# Reading a Helical Patch: An Antibody Against a Gordonia ABM Domain-Containing Protein

An aspartate sits at the centre of this binding site, and both antibody chains crowd around it. Its negative charge can reward a well-placed hydrogen bond, but the residues beside it are mostly small and nonpolar. The target is an ABM domain-containing protein from Gordonia, and the binder is an antibody Fv. All structures here are modelled, and every change in binding is a computational prediction, not an observation.

Target sequence: MNENEIVMIATFPNIPEENVAAFTAAVAESLDAVRTEKGNLQYDWFMDDDRSRCVVLERYRDAAAVVEHVGNVAEVLPRLAQLGGGVEIDVLGTLPADLHAALESRVRAIHGLVAGK

Starting binder: VH: EVQLQESGPSLVKPSQTLSLTCSVTGDSRRYHILSWIRKFPGNKLEYMGYIFGKTLTLYHPSLKSRISITRDTSKNQYYLQLNSVTTEDTATYYCARFSENYWGQGTSVTVSS VL: DIVLTQSPATLSVTPGDSVSLSCRASQSVKKQLHWYQQKSHESPRLLIKYINEPVSGIPSRFSGSGSGTDFTLSINSVETEDFGMYFCQQDYSLPITFGGGTKLEIK

Folding the sequences together gives this model.
Amino acid sequence: MNENEIVMIATFPNIPEENVAAFTAAVAESLDAVRTEKGNLQYDWFMDDDRSRCVVLERYRDAAAVVEHVGNVAEVLPRLAQLGGGVEIDVLGTLPADLHAALESRVRAIHGLVAGK
Amino acid sequence: EVQLQESGPSLVKPSQTLSLTCSVTGDSRRYHILSWIRKFPGNKLEYMGYIFGKTLTLYHPSLKSRISITRDTSKNQYYLQLNSVTTEDTATYYCARFSENYWGQGTSVTVSS
Amino acid sequence: DIVLTQSPATLSVTPGDSVSLSCRASQSVKKQLHWYQQKSHESPRLLIKYINEPVSGIPSRFSGSGSGTDFTLSINSVETEDFGMYFCQQDYSLPITFGGGTKLEIK
Repeated sequence: MNENEIVMIATFPNIPEENVAAFTAAVAESLDAVRTEKGNLQYDWFMDDDRSRCVVLERYRDAAAVVEHVGNVAEVLPRLAQLGGGVEIDVLGTLPADLHAALESRVRAIHGLVAGK
Repeated sequence: EVQLQESGPSLVKPSQTLSLTCSVTGDSRRYHILSWIRKFPGNKLEYMGYIFGKTLTLYHPSLKSRISITRDTSKNQYYLQLNSVTTEDTATYYCARFSENYWGQGTSVTVSS
Repeated sequence: DIVLTQSPATLSVTPGDSVSLSCRASQSVKKQLHWYQQKSHESPRLLIKYINEPVSGIPSRFSGSGSGTDFTLSINSVETEDFGMYFCQQDYSLPITFGGGTKLEIK
């Protein structure tokens, strides 16, 4: 992982059964919205066996890529959060202070890089 | 290519409101973080604040009582209002997608009687 | 507020000279120190991000170094197009701040 890369782990902790179809449709909408993001290096969606919880692994080249991404998903992400019991984001890497402030309500934790292979 | 262009009056009287417009072309369909930065005579730069989405703003603490940054999505335009200006607000004003390194050309504003 | 102090305020040089511009932070900004160039009648242009990462398209004669509170922008063999203002900028802590600038001018 390059020093400027930013990893985000987004968790939607509770998807009621009646919301699964709408949630899945919004996931497809999100994948379409990010299709042109050259700095989005990884964007993988995972669900548990019951499809009641969703985790997203996101990797960005740098903070500018994150800014582009948050703009592209600004309308669909609130809907996903509403359908999925909220959203909690853990950040691995360093966010510029202005971007951190823009994301403050969604970010649970930030962890800096201390060592890598 | 994304382009930003500032517009507004070049002369404003003390105690009035400075109003500037930033017009964005070349990428009009997405929400962005749009910032305003100014450069004073003497080359001092000040980050004034930003808007993200409809109403999420961040303002420099020294300005937050007099600054308003807003947007009109239908026109792909962003606005800076600075109330109760003094001669100390004389500067070149830039709009920028700052974290993405897109800058307007700047517009020079003089506050004078 | 984190204060960035640049020195010298002005450097007068002849094309071909090599120069170093200093930026000192009032507290650690870790790696969150960036360098901008601004030529007359132009907007600021990002040169170096995160201390020592050149932006794509920046000539190799520009380099950055330092850590924590003490940072340097180096220009190896100044060209006539390099004259103008240079600013350091931090985004470690709000408010975002810029240094006071160094003017690079022809001797």

The aspartate is D98. Around it lie P96, A97, A101 and A102, with V67, V70, G71, A74 and E75 forming a second helical surface, and E3, N4, D62 and T94 at the edge. Binder residues carry the prefix H: or L: and are numbered sequentially along each chain; target residues have no prefix. In the starting model, H:Y50 and H:S99 hydrogen-bond to D98, L:I96 packs against it, and H:Y31 covers G71, A74 and E75.

Each step tries one mutation on the running best, which at first is the starting binder.

## 1. L:K31N

L:K31 lies in CDR-L1, where its side chain hydrogen-bonds to the backbone of E3. The mutation replaces a long, positively charged side chain with a shorter, neutral one.

Binding is evaluated computationally for L:K31N, which is predicted to hurt binding. The running best is unchanged. The model offers no reliable placement for N31, so the cause is uncertain; perhaps the shorter side chain reaches E3 less well.

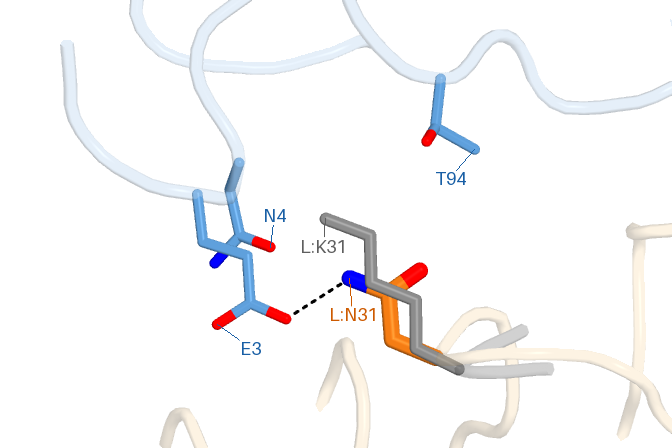
L:K31N in close-up, with the old side chain in gray, the new one in orange and target residues E3, N4 and T94 in blue. Throughout, dashed lines are the polar contacts of just the one model drawn; only those that persist from model to model count as bonds in the text.

## 2. L:Y92E

L:Y92 sits in CDR-L3 and makes only slight contact with A97. The mutation exchanges an aromatic ring for a negatively charged side chain.

Adding L:Y92E to the binder should make binding weaker, according to the model, so it is not carried forward. No trustworthy position emerges for E92. A plausible reason is that a charged group finds little to partner with beside an alanine.

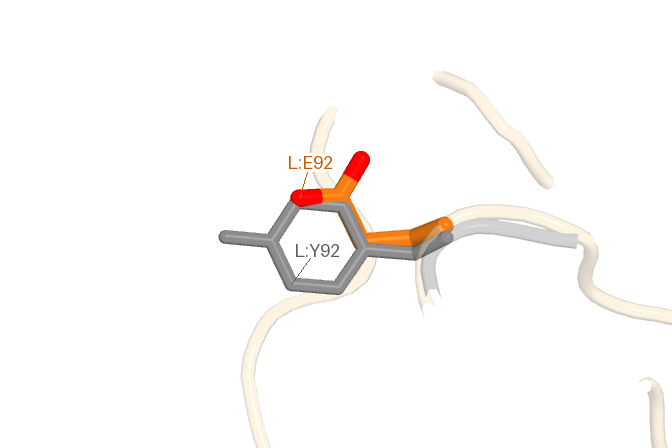
L:Y92E in close-up, with no target residue close enough to be drawn.

## 3. H:L58I

H:L58, in CDR-H2, brushes lightly against A101. Isoleucine is also nonpolar and much the same size, but it branches closer to the backbone.

Think of H:L58I as a predicted downgrade to binding; the running best stays as it was. The new side chain has no dependable modelled pose, and the old contact was slight, so the contacts do not explain the result.

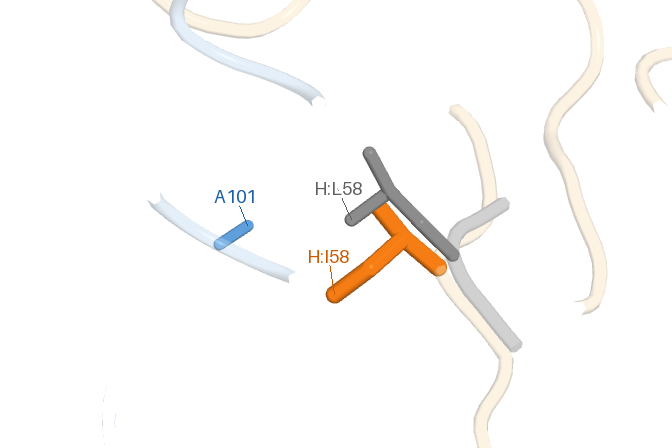
H:L58I in close-up beside target residue A101.

## 4. L:Q32L

L:Q32 is in CDR-L1 and packs against T94 without a modelled hydrogen bond to the target. The mutation keeps a medium-sized side chain but removes its polar end.

The modelled interface for L:Q32L is likely far better than that of the running best, so this variant becomes the new running best. L32 still packs against T94. Leucine probably suits this contact because it has no polar group left without a partner.

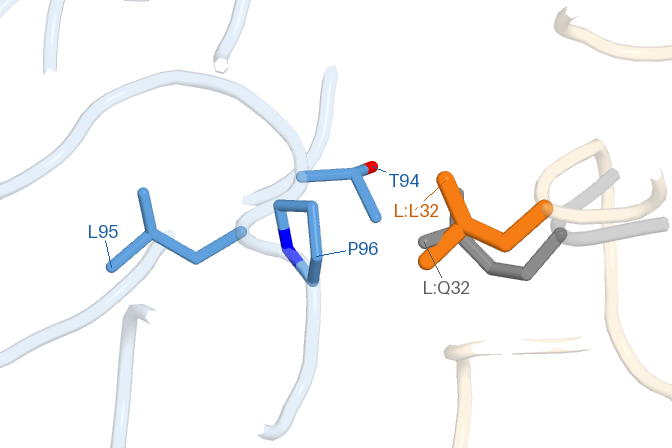
L:Q32L in close-up, with target residues T94, L95 and P96.

## 5. L:I96F

L:I96, in CDR-L3, packs on D98. Phenylalanine puts a bulkier, aromatic side chain in its place.

Judged against the running best, the L:I96F variant's hold on the target is predicted to be much looser, and the mutation is dropped. F96 has no confident placement, so any explanation is tentative, but the larger ring may simply not fit in the space beside D98.

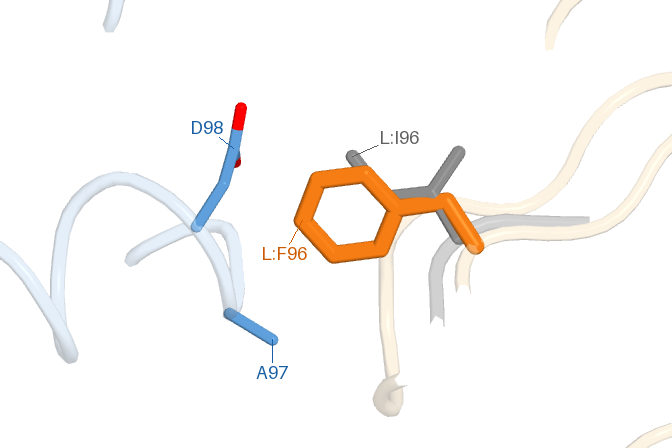
L:I96F in close-up, laid onto the earlier design's pose, with target residues A97 and D98.

## 6. H:L56N

H:L56 sits in CDR-H2 and packs on A102. Asparagine is similar in size, but polar.

Computed binding for H:L56N suggests that the mutation helps, and it joins the running best. N56 now makes a side-chain hydrogen bond to the backbone of A102. The likely gain is that a polar side chain can satisfy an exposed backbone group, which leucine cannot do.

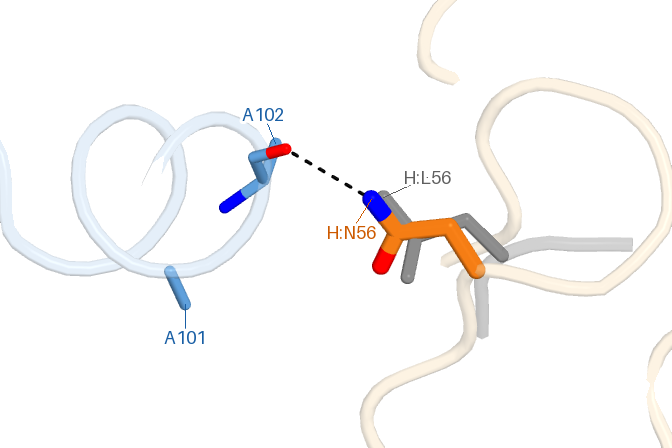
H:L56N in close-up, with target residues A101 and A102.

## 7. H:Y31R

H:Y31, in CDR-H1, packs on G71, A74 and E75 and also hydrogen-bonds to E75. The mutation swaps its ring and hydroxyl for a long, positively charged side chain.

Adding H:Y31R should make binding weaker, the model predicts, and the running best keeps its tyrosine. R31 packs only on A74. Although arginine could in principle pair with the acidic E75, no such pairing is modelled, and the lost tyrosine contacts probably account for the drop.

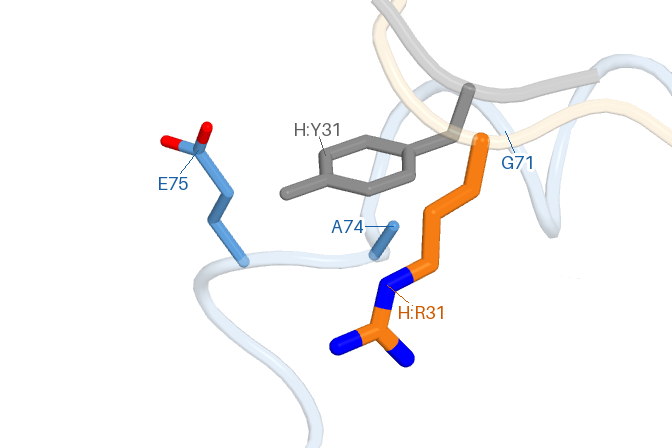
H:Y31R in close-up, with target residues G71, A74 and E75.

## 8. H:S99E

H:S99 lies in CDR-H3, where it packs on V67 and hydrogen-bonds to D98. Glutamate is longer and brings a negative charge close to that aspartate.

Think of H:S99E as a predicted upgrade to binding; it is carried forward. E99 packs on V67, P96 and D98, while H:Y50 gains contact with A101 and L:Y92 with T94. The longer side chain's added reach may outweigh the unfavorable closeness of two like charges.

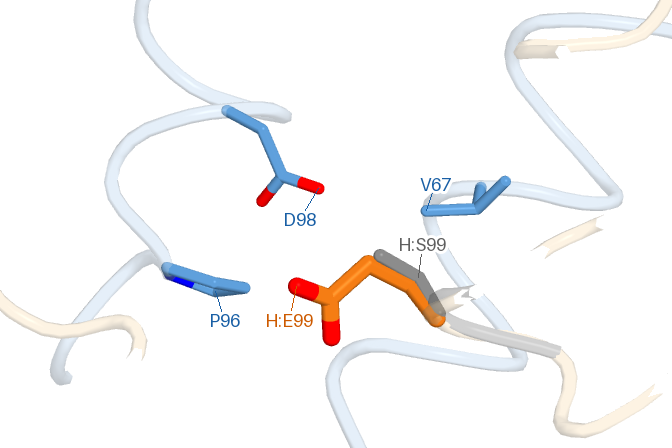
H:S99E in close-up, with target residues V67, P96 and D98.

## 9. H:L58Y

This step returns to H:L58, still only grazing A101. Tyrosine is larger, aromatic and able to hydrogen-bond.

The modelled interface for H:L58Y is likely equal to that of the running best, which therefore stays in place. Y58 makes no steady target contact. Elsewhere, H:I33 shifts from V67 to D98 and L99, H:F52 gains A102, and H:R29 loses its hydrogen bond to the backbone of E68 and its packing on G71. These gains and losses may roughly cancel.

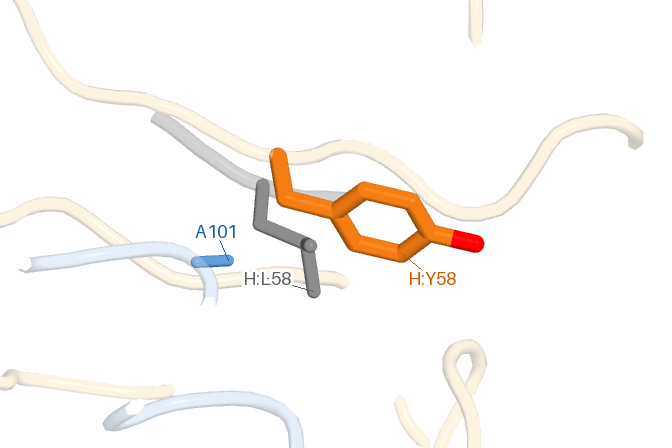
H:L58Y in close-up beside target residue A101.

## 10. L:K31N

The mutation from the first step is tried again, now on a binder that carries L:Q32L, H:L56N and H:S99E. Here L:K31 packs on E3 and forms a salt bridge with it.

Judged against the running best, the variant's hold on the target is predicted to be neither firmer nor looser, and lysine is retained. N31 hydrogen-bonds to N4 instead, which may offset the lost charge pairing. Which earlier change makes the position more tolerant is not isolated.

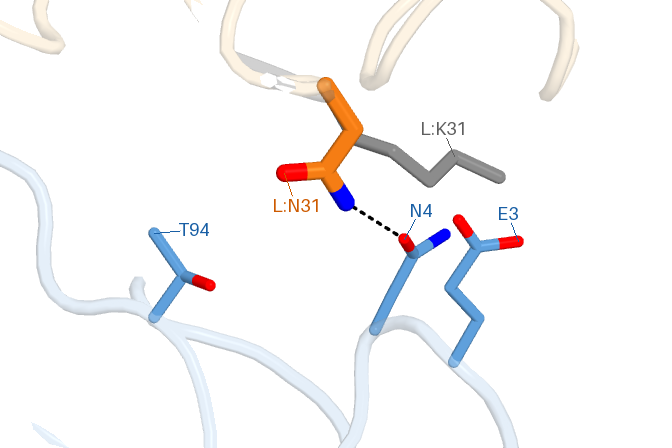
L:K31N in close-up on the later binder, with target residues E3, N4 and T94.

## 11. L:N52S

L:N52 is in CDR-L2 and has no steady contact with the target. Serine is smaller but also polar.

Binding is evaluated computationally for L:N52S, which is predicted neither to help nor to hurt. The running best does not change. S52 makes no steady contact either, which fits a position that probably sits outside the working interface.

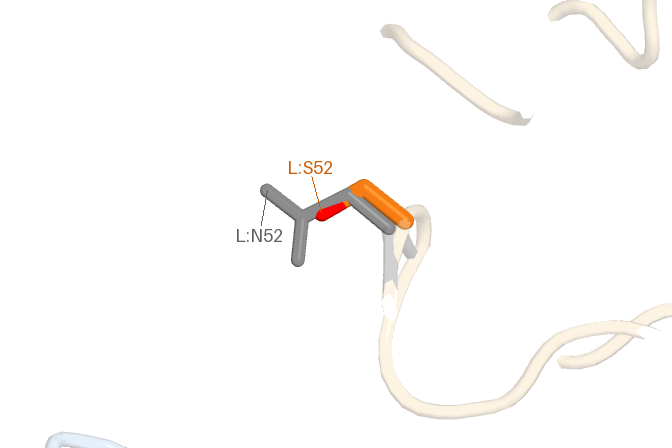
L:N52S in close-up, with no target residue close enough to be drawn.

## 12. L:L94Y

L:L94, in CDR-L3, packs on A97. The mutation introduces a larger aromatic side chain with a hydroxyl.

Adding L:L94Y should make binding no different, by the model's estimate, so leucine stays. Y94 makes only marginal contact with A97. Alanine offers little surface, so this contact may contribute modestly whichever side chain is present.

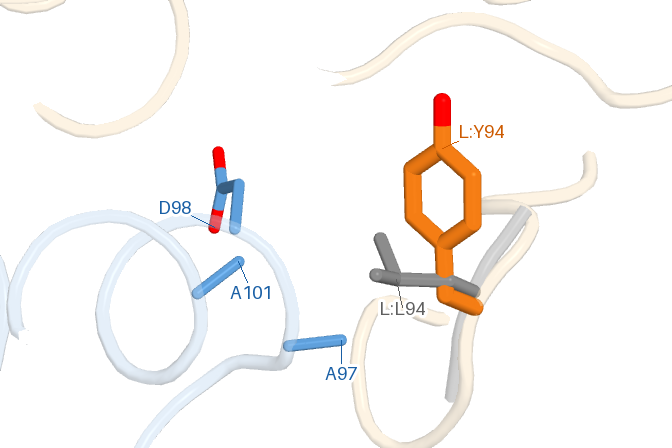
L:L94Y in close-up, with target residues A97, D98 and A101.

## 13. L:I96L

Back at L:I96, which packs on D98, the replacement is now a leucine: the same size, with a different branching pattern.

Think of L:I96L as a neutral mutation for predicted binding; it is not adopted. L96 keeps the packing on D98, although L:Y92 loses its contact with T94. The pocket apparently accepts either medium-sized aliphatic side chain.

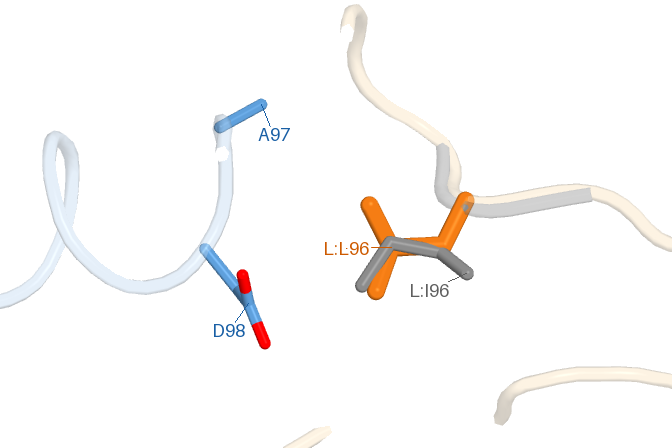
L:I96L in close-up, with target residues A97 and D98.

## 14. L:D91L

L:D91, in CDR-L3, packs on P96, and its backbone hydrogen-bonds to the backbone of A97. Its negative charge also lies close to D98. Leucine removes that charge.

The modelled interface for L:D91L is likely worse than that of the running best, so aspartate remains. L91 preserves both the P96 packing and the backbone bond. Farther away, H:R29 trades its other contacts for a salt bridge with E68, while H:I33 gains L99 and H:F52 gains A102. The contacts do not clearly explain the loss.

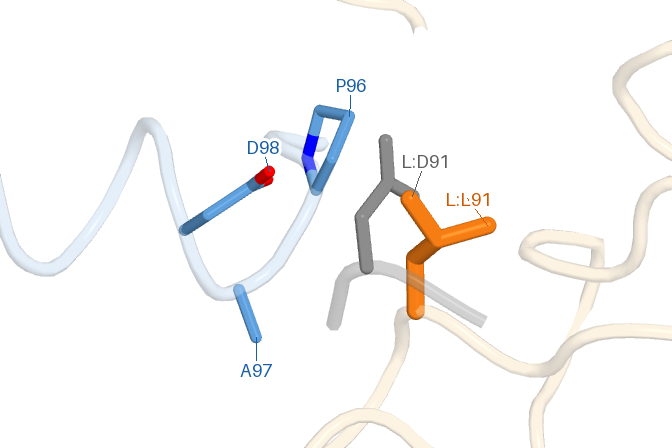
L:D91L in close-up, with target residues P96, A97 and D98.

## 15. H:Y50V

H:Y50, in CDR-H2, packs on D98, A101 and A102 and hydrogen-bonds to the backbone of A102. Valine is much smaller and has no hydroxyl.

Judged against the running best, the H:Y50V variant's hold on the target is predicted to be looser, and tyrosine stays. V50 has no steady target contact. H:F52 moves from V70 to A102, H:Y31 loses G71 and its hydrogen bond to E75, and L:E53 comes near the like-charged D62. Valine is probably too small to replace the tyrosine.

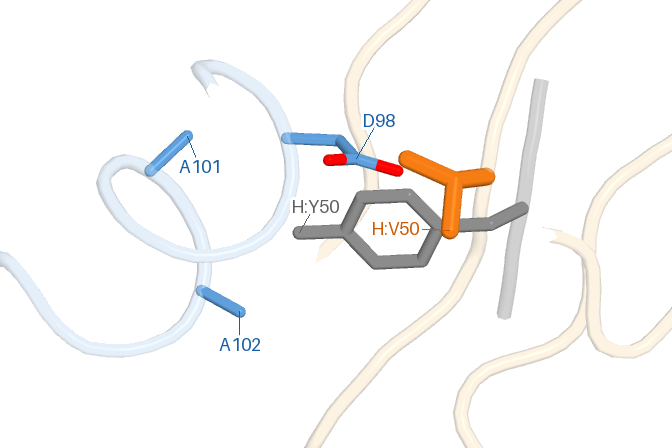
H:Y50V in close-up, with target residues D98, A101 and A102.

## The final binder

The overall best is the starting binder with L:Q32L, H:L56N and H:S99E. Its predicted binding is far better than the start's, and its modelled interface is confident.

Final binder: VH: EVQLQESGPSLVKPSQTLSLTCSVTGDSRRYHILSWIRKFPGNKLEYMGYIFGKTNTLYHPSLKSRISITRDTSKNQYYLQLNSVTTEDTATYYCARFEENYWGQGTSVTVSS VL: DIVLTQSPATLSVTPGDSVSLSCRASQSVKKLLHWYQQKSHESPRLLIKYINEPVSGIPSRFSGSGSGTDFTLSINSVETEDFGMYFCQQDYSLPITFGGGTKLEIK

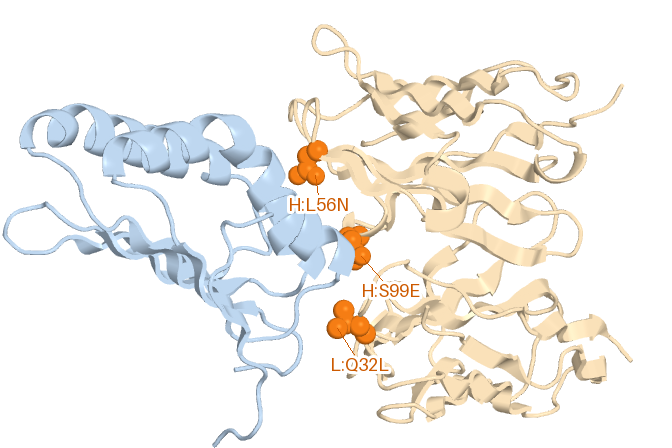
The whole final complex, with the target in pale blue, the binder in pale orange and the side chains that differ from the start as orange spheres.

## What this target wants from a binder

The predictions favor tyrosine at H:31 and H:50: the first covers G71, A74 and E75, the second spans D98 to A102, and the replacements tried at each are expected to weaken binding. Beside A102, they favor a polar side chain at H:56 that can reach the backbone. At H:99, a longer side chain that touches V67, P96 and D98 is preferred to serine, even with a negative charge.

On the light chain, a nonpolar side chain suits L:32 against T94, and a medium-sized aliphatic one suits L:96 against D98, where phenylalanine is best avoided. L:91 favors aspartate over leucine, for reasons the contacts leave open. Glutamate at L:92 is also disfavored. At L:31, lysine is the safer choice near E3, since asparagine is predicted to be harmful in one background and neutral in another. L:52 and L:94 appear tolerant of the changes tried, while H:58 gives a mixed picture: isoleucine looks harmful in the early binder, tyrosine neutral in the later one.